The target is a hemerythrin-like domain-containing protein from Rhodospirillales.

Target sequence: MIPFEKLHRENHEISELAKVLVNLVEDREICDTAICSEIFQRYVDAVTNHFAMNGVHIYPVLLAGSEEEAPSIAKRFLEGEREIKRIFSKYAKKWWRNGLHVGDHGQFLDETREMVDLVWDRVVAESEHLYPAAKKASSN

Starting minibinder sequence: MKKSSSKSDQLFRRLRQLARELKPVLRFLRRKKRARSKASGDDDDDEFDALFRPILDIVAEAFGLSPEERREIERFIKKQ

Every structure and outcome here reflects a computed view of the interface, and none is a lab measurement.

## Design 1: F28->Q and I55->P

Two changes are made to the binder: F28->Q in helix 1 and I55->P in helix 2. The parent sequence, here the starting design, has no reliable placement on the target, so neither old residue has contacts to assign. The predicted outcome for binding is a decline. The variant cannot be placed reliably either. Proline may disrupt helix 2, but its effect cannot be separated from that of Q28. Both mutations are dropped.

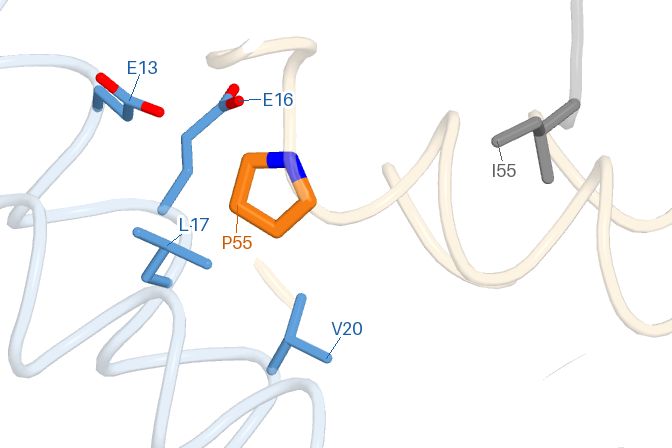
I55->P near target E13, E16, L17 and V20, with the old binder laid onto the new pose, the old side chain gray, the new one orange and target residues blue. Each close-up shows one of several predicted models, with close polar atoms joined by dashes; the discussion ignores those that don't recur across predictions.

## Design 2: L22->M and F28->Y

L22->M and F28->Y both alter helix 1, whose contacts are still undefined. As far as predicted binding goes, the pair is detrimental. The docking remains uncertain, so there are no contacts to explain the result, and the parent sequence stays.

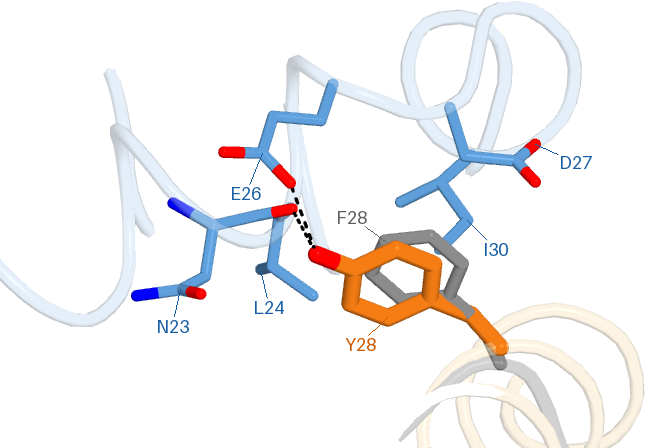
F28->Y with target N23, L24, E26, D27 and I30.

## Design 3: K33->F and P54->L

K33->F in helix 1 and P54->L in helix 2 again replace residues with no assignable partners. The modeled complex suggests that the pair tightens binding relative to the parent sequence.

The binder now has a well-defined position: L54 rests against target E16 and V20, while F33 only grazes target N23. Replacing proline plausibly steadies helix 2 and supplies a nonpolar partner for V20, though neither mutation is tested alone. Both carry forward.

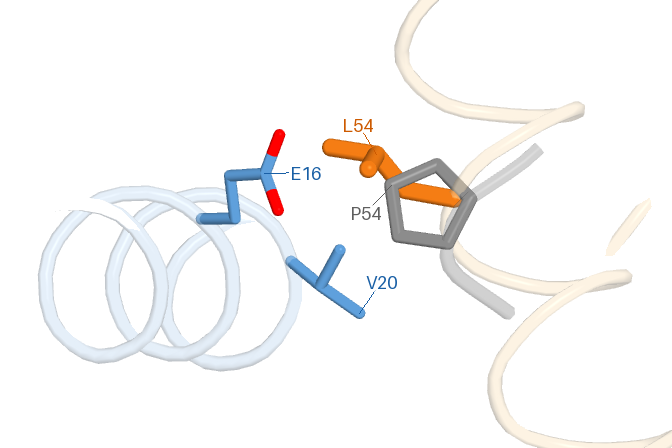
P54->L with target E16 and V20.

## Design 4: A62->F

A62->F puts a large ring in helix 2, where alanine sits against target E38. Introducing it is expected to lower binding. The complex is no longer well defined, so a reason can only be inferred: a bulky hydrophobic group probably suits this spot beside a carboxylate poorly. The mutation is discarded.

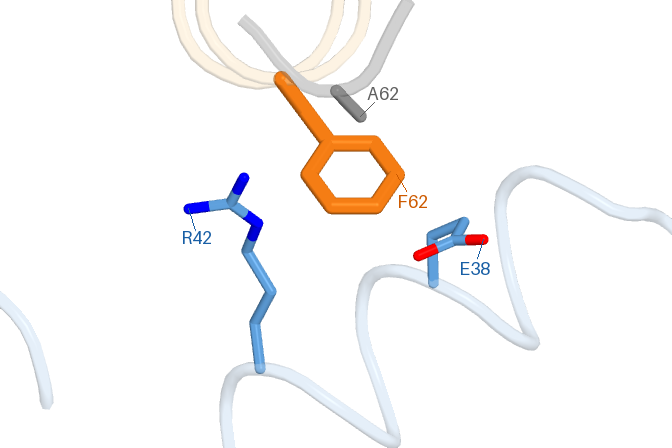
A62->F with target E38 and R42.

## Design 5: L22->R

L22->R replaces a helix 1 leucine that leans on target I35. By the model's reckoning, the variant is a much weaker binder than the parent sequence. No trustworthy pose remains. The likely problem is the cost of pushing a charged group against a hydrophobic side chain that cannot replace its lost water. L22 stays.

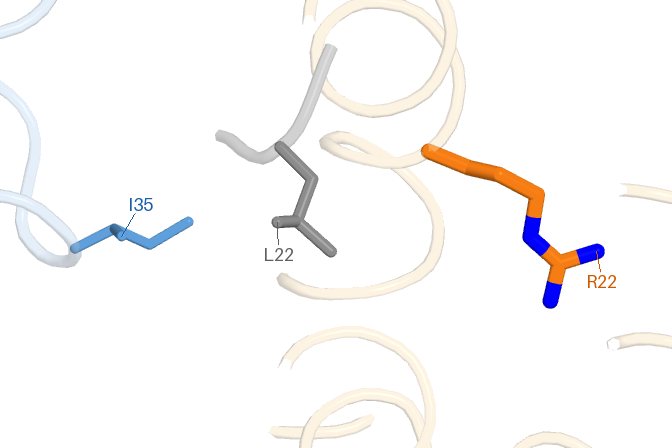
L22->R beside target I35, with the variant laid onto the earlier design's pose.

## Design 6: F28->H and I58->F

Binder F28 lies against target E26, D27 and I30, while I58 in helix 2 touches target L17 and I39. In silico, F28->H with I58->F should lower affinity.

H28 keeps only I30, and binder E21 loses its packing against target I35. F58 reaches more widely, covering target E13, E16, L17, V20 and I39. Losses along helix 1 may outweigh that gain, but the pair does not isolate a cause and is not kept.

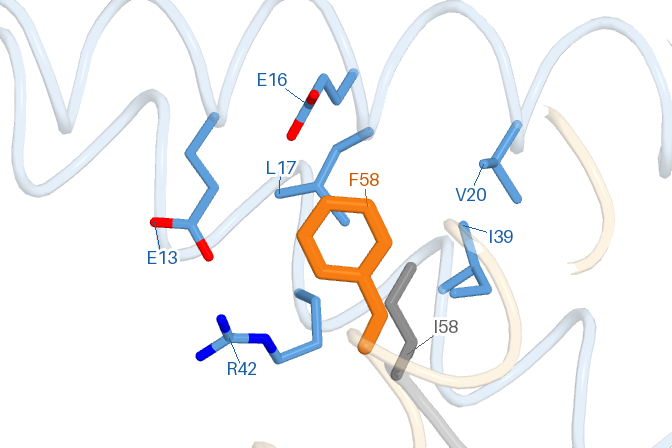
I58->F with target E13, E16, L17, V20, I39 and R42.

## Design 7: E21->F and K32->R

Helix 1 receives E21->F and K32->R. E21 hydrogen bonds to the backbone of target A34 and touches A34 and I35. K32 hydrogen bonds to target N23 and forms a salt bridge with target E26. The computed outcome for binding is a steep decline. The binder loses its defined placement, perhaps because two polar anchors are disturbed at once, although either mutation could be responsible. The parent sequence is unchanged.

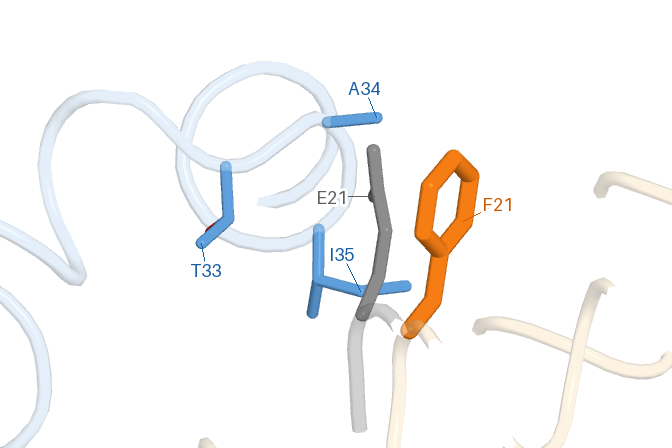
E21->F with target T33, A34 and I35.

## Design 8: A62->S

A62->S adds a hydroxyl to the small side chain facing target E38. For binding the target, the mutation is predicted to be beneficial.

S62 stays against E38 and now hydrogen bonds to both target E38 and R42. Taken with the phenylalanine result, this suggests that the charged patch favors a compact polar group, and a hydroxyl can both donate to glutamate and accept from arginine. S62 joins the parent sequence.

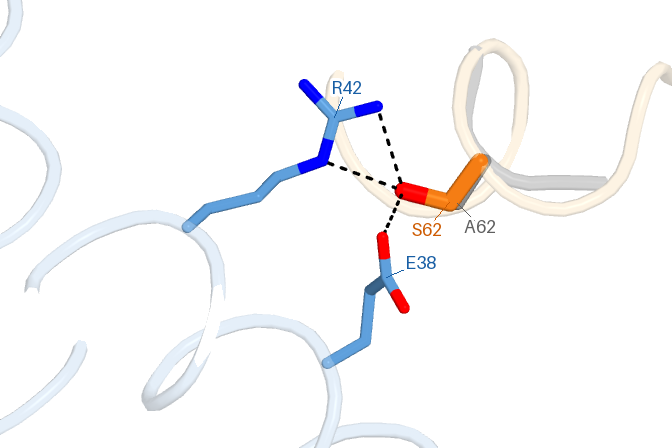
A62->S with target E38 and R42.

## Design 9: L29->M

L29->M changes a helix 1 residue that only brushes target N23. The modeled complex suggests that it greatly loosens binding compared with the parent sequence.

M29 finds no consistent partner, and contacts shift elsewhere. Binder P24 and R27 pick up target E29, the latter through a salt bridge, and binder F28 reaches target L24. Meanwhile binder E21 loses its hydrogen bond to target A34, V25 leaves target I30, and I58 leaves target L17. Leucine may therefore help set how the helices sit, and it is retained.

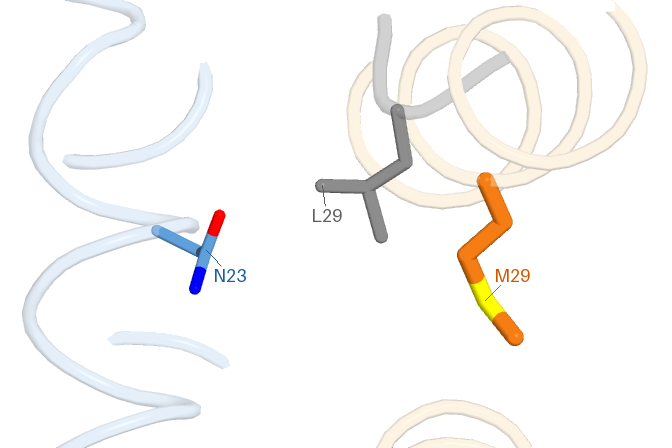
L29->M with target N23.

## Design 10: L29->T

L29->T swaps the same leucine, at the fringe of target N23, for a smaller polar residue. Introducing it is predicted to lower binding sharply. T29 gains a hydrogen bond to N23, so the contacts do not explain the loss. With methionine also faring badly, leucine's shape may matter to the binder's own packing. The mutation is dropped.

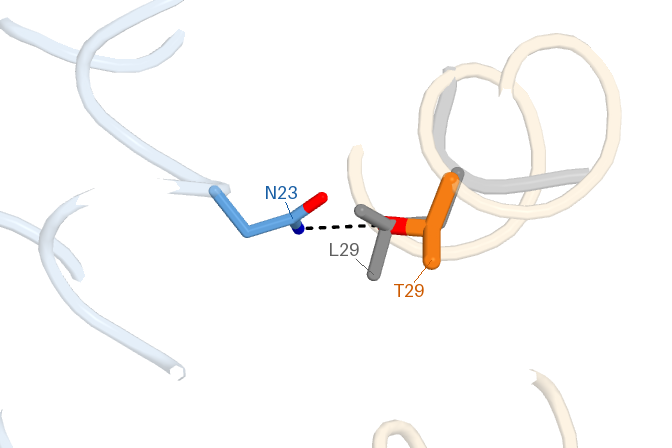
L29->T with target N23.

## Design 11: L29->T and V59->A

L29->T now comes with V59->A, which shortens a helix 2 residue touching target I35. By the model's reckoning, this variant binds far more weakly than the parent sequence. It has no dependable pose. Trimming V59 may remove useful hydrophobic contact, but T29 alone already causes a large drop, so the alanine's share is unknown. Neither is kept.

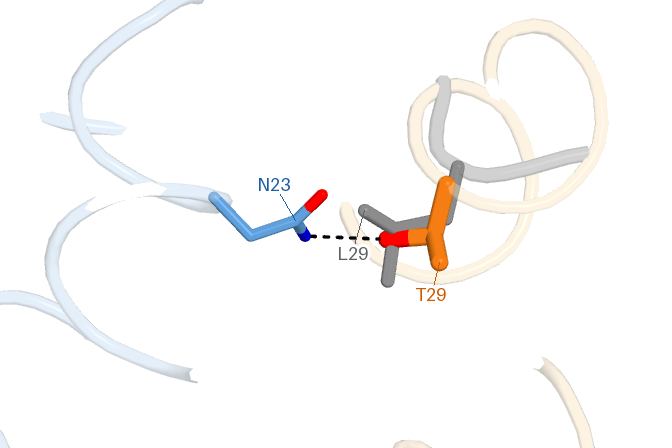
L29->T in the double mutant, with target N23.

## Design 12: K32->R

K32->R alone preserves the positive charge of the lysine that links target N23 and E26. In silico, it should lower affinity substantially.

The docking becomes uncertain, so K32 stays. Charge alone appears insufficient, perhaps because arginine's broad, flat end cannot reproduce lysine's geometry between those partners. This mutation could account for the decline in design 7, leaving the effect of E21->F unresolved.

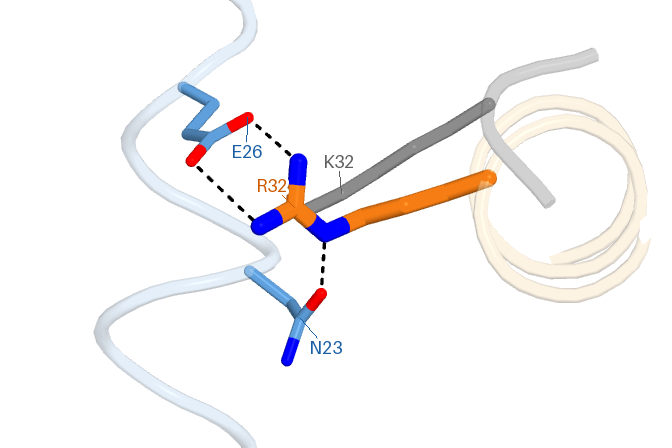
K32->R with target N23 and E26.

## Design 13: E61->Q

One change is made to helix 2: E61->Q, at a glutamate that lies against target R42 and forms a salt bridge with it. The predicted outcome for binding is essentially no change. Q61 still touches R42 and hydrogen bonds to it, suggesting that a neutral polar partner can serve about as well as a charged one. The parent sequence keeps E61.

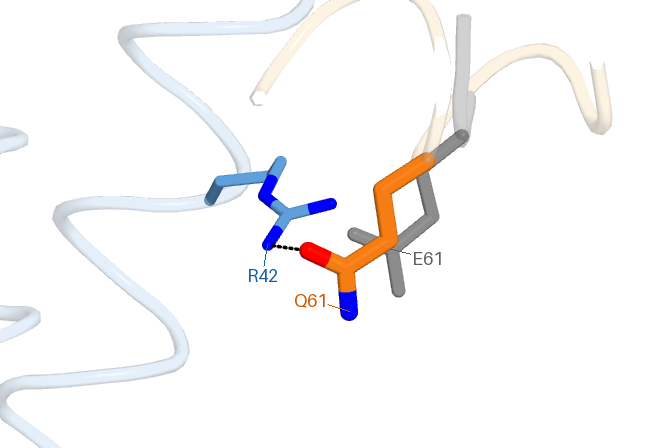
E61->Q with target R42.

## Design 14: I58->F and V59->I

I58->F and V59->I enlarge neighboring helix 2 residues, which currently touch target L17 and I35 respectively. As far as modeled binding goes, the pair is beneficial.

F58 spreads over target E13, E16, L17, I39 and R42, and its backbone hydrogen bonds to R42. I59 meets target I35 and E38. Binder V25 also gains target I35, although binder E61 comes close to the like charge of target E13. Fuller coverage of the hydrophobic patch probably explains the gain. Since F58 also appears in the unsuccessful design 6, the credit belongs to the pair, and both carry forward.

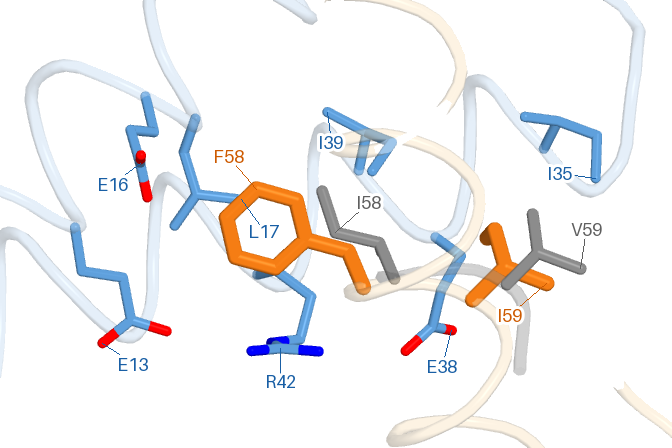
I58->F and V59->I with target E13, E16, L17, I35, E38, I39 and R42.

## Design 15: P24->M

P24->M replaces a helix 1 proline that scarcely reaches target I30. The modeled complex suggests that the mutation tightens binding over the parent sequence.

M24 lies along target E29 and I30. Elsewhere, binder F58 gains target V20, binder F63 gains target E38, and binder E61 no longer crowds target E13. Methionine probably helps through both its longer reach and a more regular helix, since it restores the backbone NH that proline lacks. M24 is adopted.

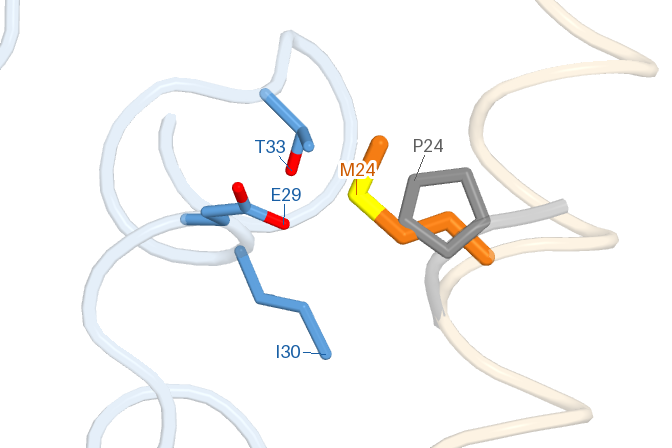
P24->M with target E29, I30 and T33.

## Design 16: L22->F

L22->F puts an aromatic ring in place of the leucine on target I35. Introducing it is expected to leave binding about where it is.

F22 still meets I35. Binder E21 gains packing against that residue and a hydrogen bond to its backbone, while binder M24 trades target I30 for T33. Set beside the arginine result, this suggests that hydrophobic character matters more here than exact shape. L22 remains in the parent sequence.

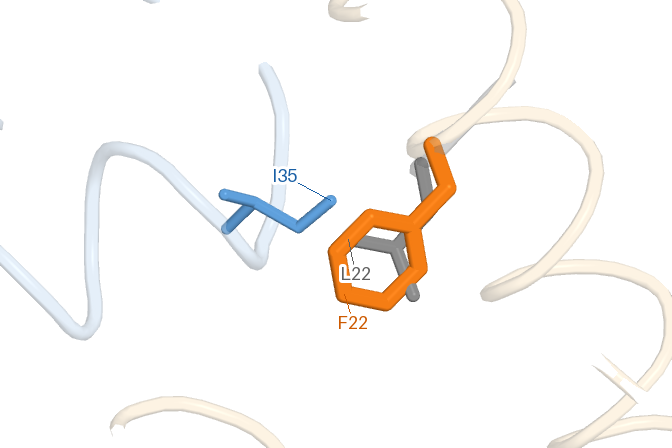
L22->F with target I35.

## Design 17: E47->L and L51->Y

E47->L and L51->Y both fall in helix 2, where E47 makes marginal contact with target K19 and L51 nestles against target K19, V20 and N23. By the model's reckoning, the variant is a weaker binder than the parent sequence.

L47 has no lasting target contact, and Y51 holds K19 and V20 but loses N23. Binder F28 also loses target E26, and binder F58 loses target V20. The larger tyrosine may nudge the helices out of place, though removing a negative charge near K19 could also contribute. Both are dropped.

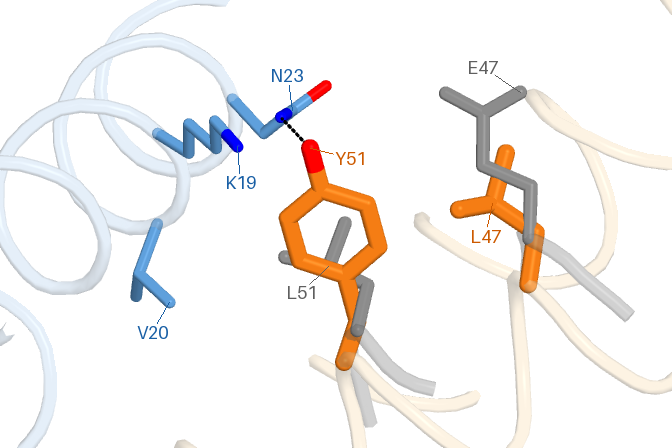
L51->Y and E47->L with target K19, V20 and N23.

## Design 18: F28->K

F28->K puts a positive charge where the ring covers target E26, D27 and I30. In silico, it should not appreciably alter affinity.

K28 runs along target D27, E29 and I30, forming salt bridges with both acids. However, binder M24 loses target I30, V25 loses target L24, and K32 loses its hydrogen bond to target N23. The new charge pairing plausibly offsets those losses, so this acidic edge does not seem to require a ring. F28 is retained.

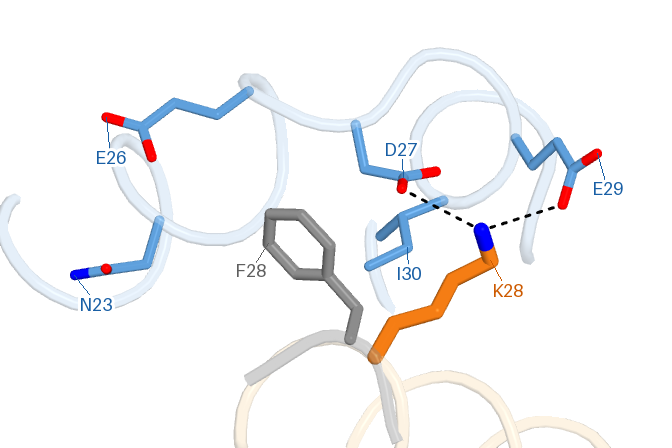
F28->K with target N23, E26, D27, E29 and I30.

## Design 19: V25->I and F28->K

F28->K is combined with V25->I, which enlarges a helix 1 valine touching target L24, I30 and I35. The computed outcome for binding is no real change.

I25 keeps the valine's partners, and K28 again forms salt bridges with target D27 and E29. Binder E21 gains packing against target I35 and a hydrogen bond to its backbone, while binder K32 bonds to the backbone of target N23. These additions bring no clear advantage, possibly because valine already fills its site adequately. The parent sequence stays.

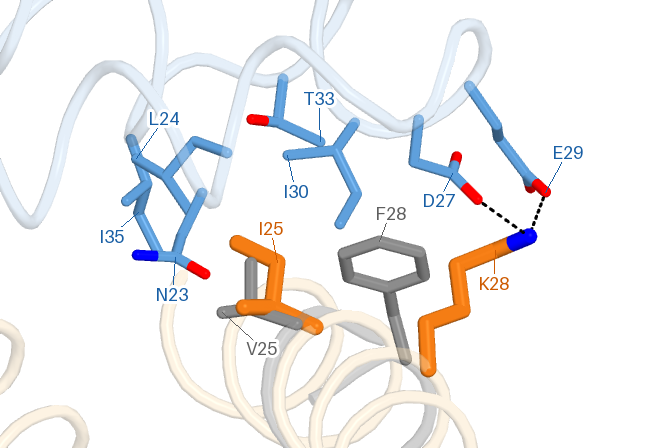
F28->K and V25->I with target N23, L24, D27, E29, I30, T33 and I35.

## What this target wants from a binder

The best overall is design 15, which carries P24->M, K33->F, P54->L, I58->F, V59->I and A62->S. It has a confidently modeled interface and is predicted to bind far better than the start.

Final sequence: MKKSSSKSDQLFRRLRQLARELKMVLRFLRRKFRARSKASGDDDDDEFDALFRLILDFIAESFGLSPEERREIERFIKKQ

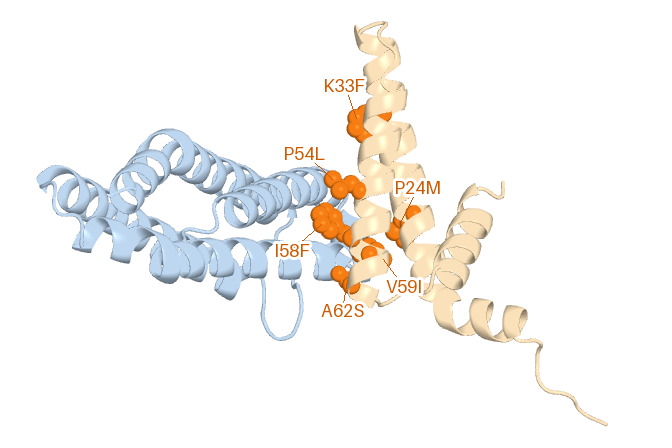
The whole final complex, with the target pale blue, the binder pale orange and side chains that differ from the start as orange spheres.

The predictions favor two helices that cover the target's hydrophobic L17, V20, L24, I30, I35 and I39. On binder helix 1, that means leucine or phenylalanine at 22, methionine at 24 and a branched nonpolar residue at 25. On helix 2, L51, L54 and I55 surround target V20, while the F58 and I59 pair extends coverage to target L17, I39 and I35.

Around that patch, the predictions favor well-fitted polar partners. Binder K32 serves target N23 and E26, and a small hydroxyl at 62 links target E38 and R42. Binder E21 bonds to the target backbone, though its contribution is never isolated. There is more freedom at binder 61, where glutamate or glutamine can meet R42, and at 28, where phenylalanine or lysine suits the acidic edge.

In the binder, the modeled results argue against arginine at 22 or 32, a bulky ring at 62 and the combination of L47 with Y51. Proline within the contacting helices also looks best avoided. L29 is best left alone: it hardly meets the target, yet both replacements tried sharply reduce predicted binding.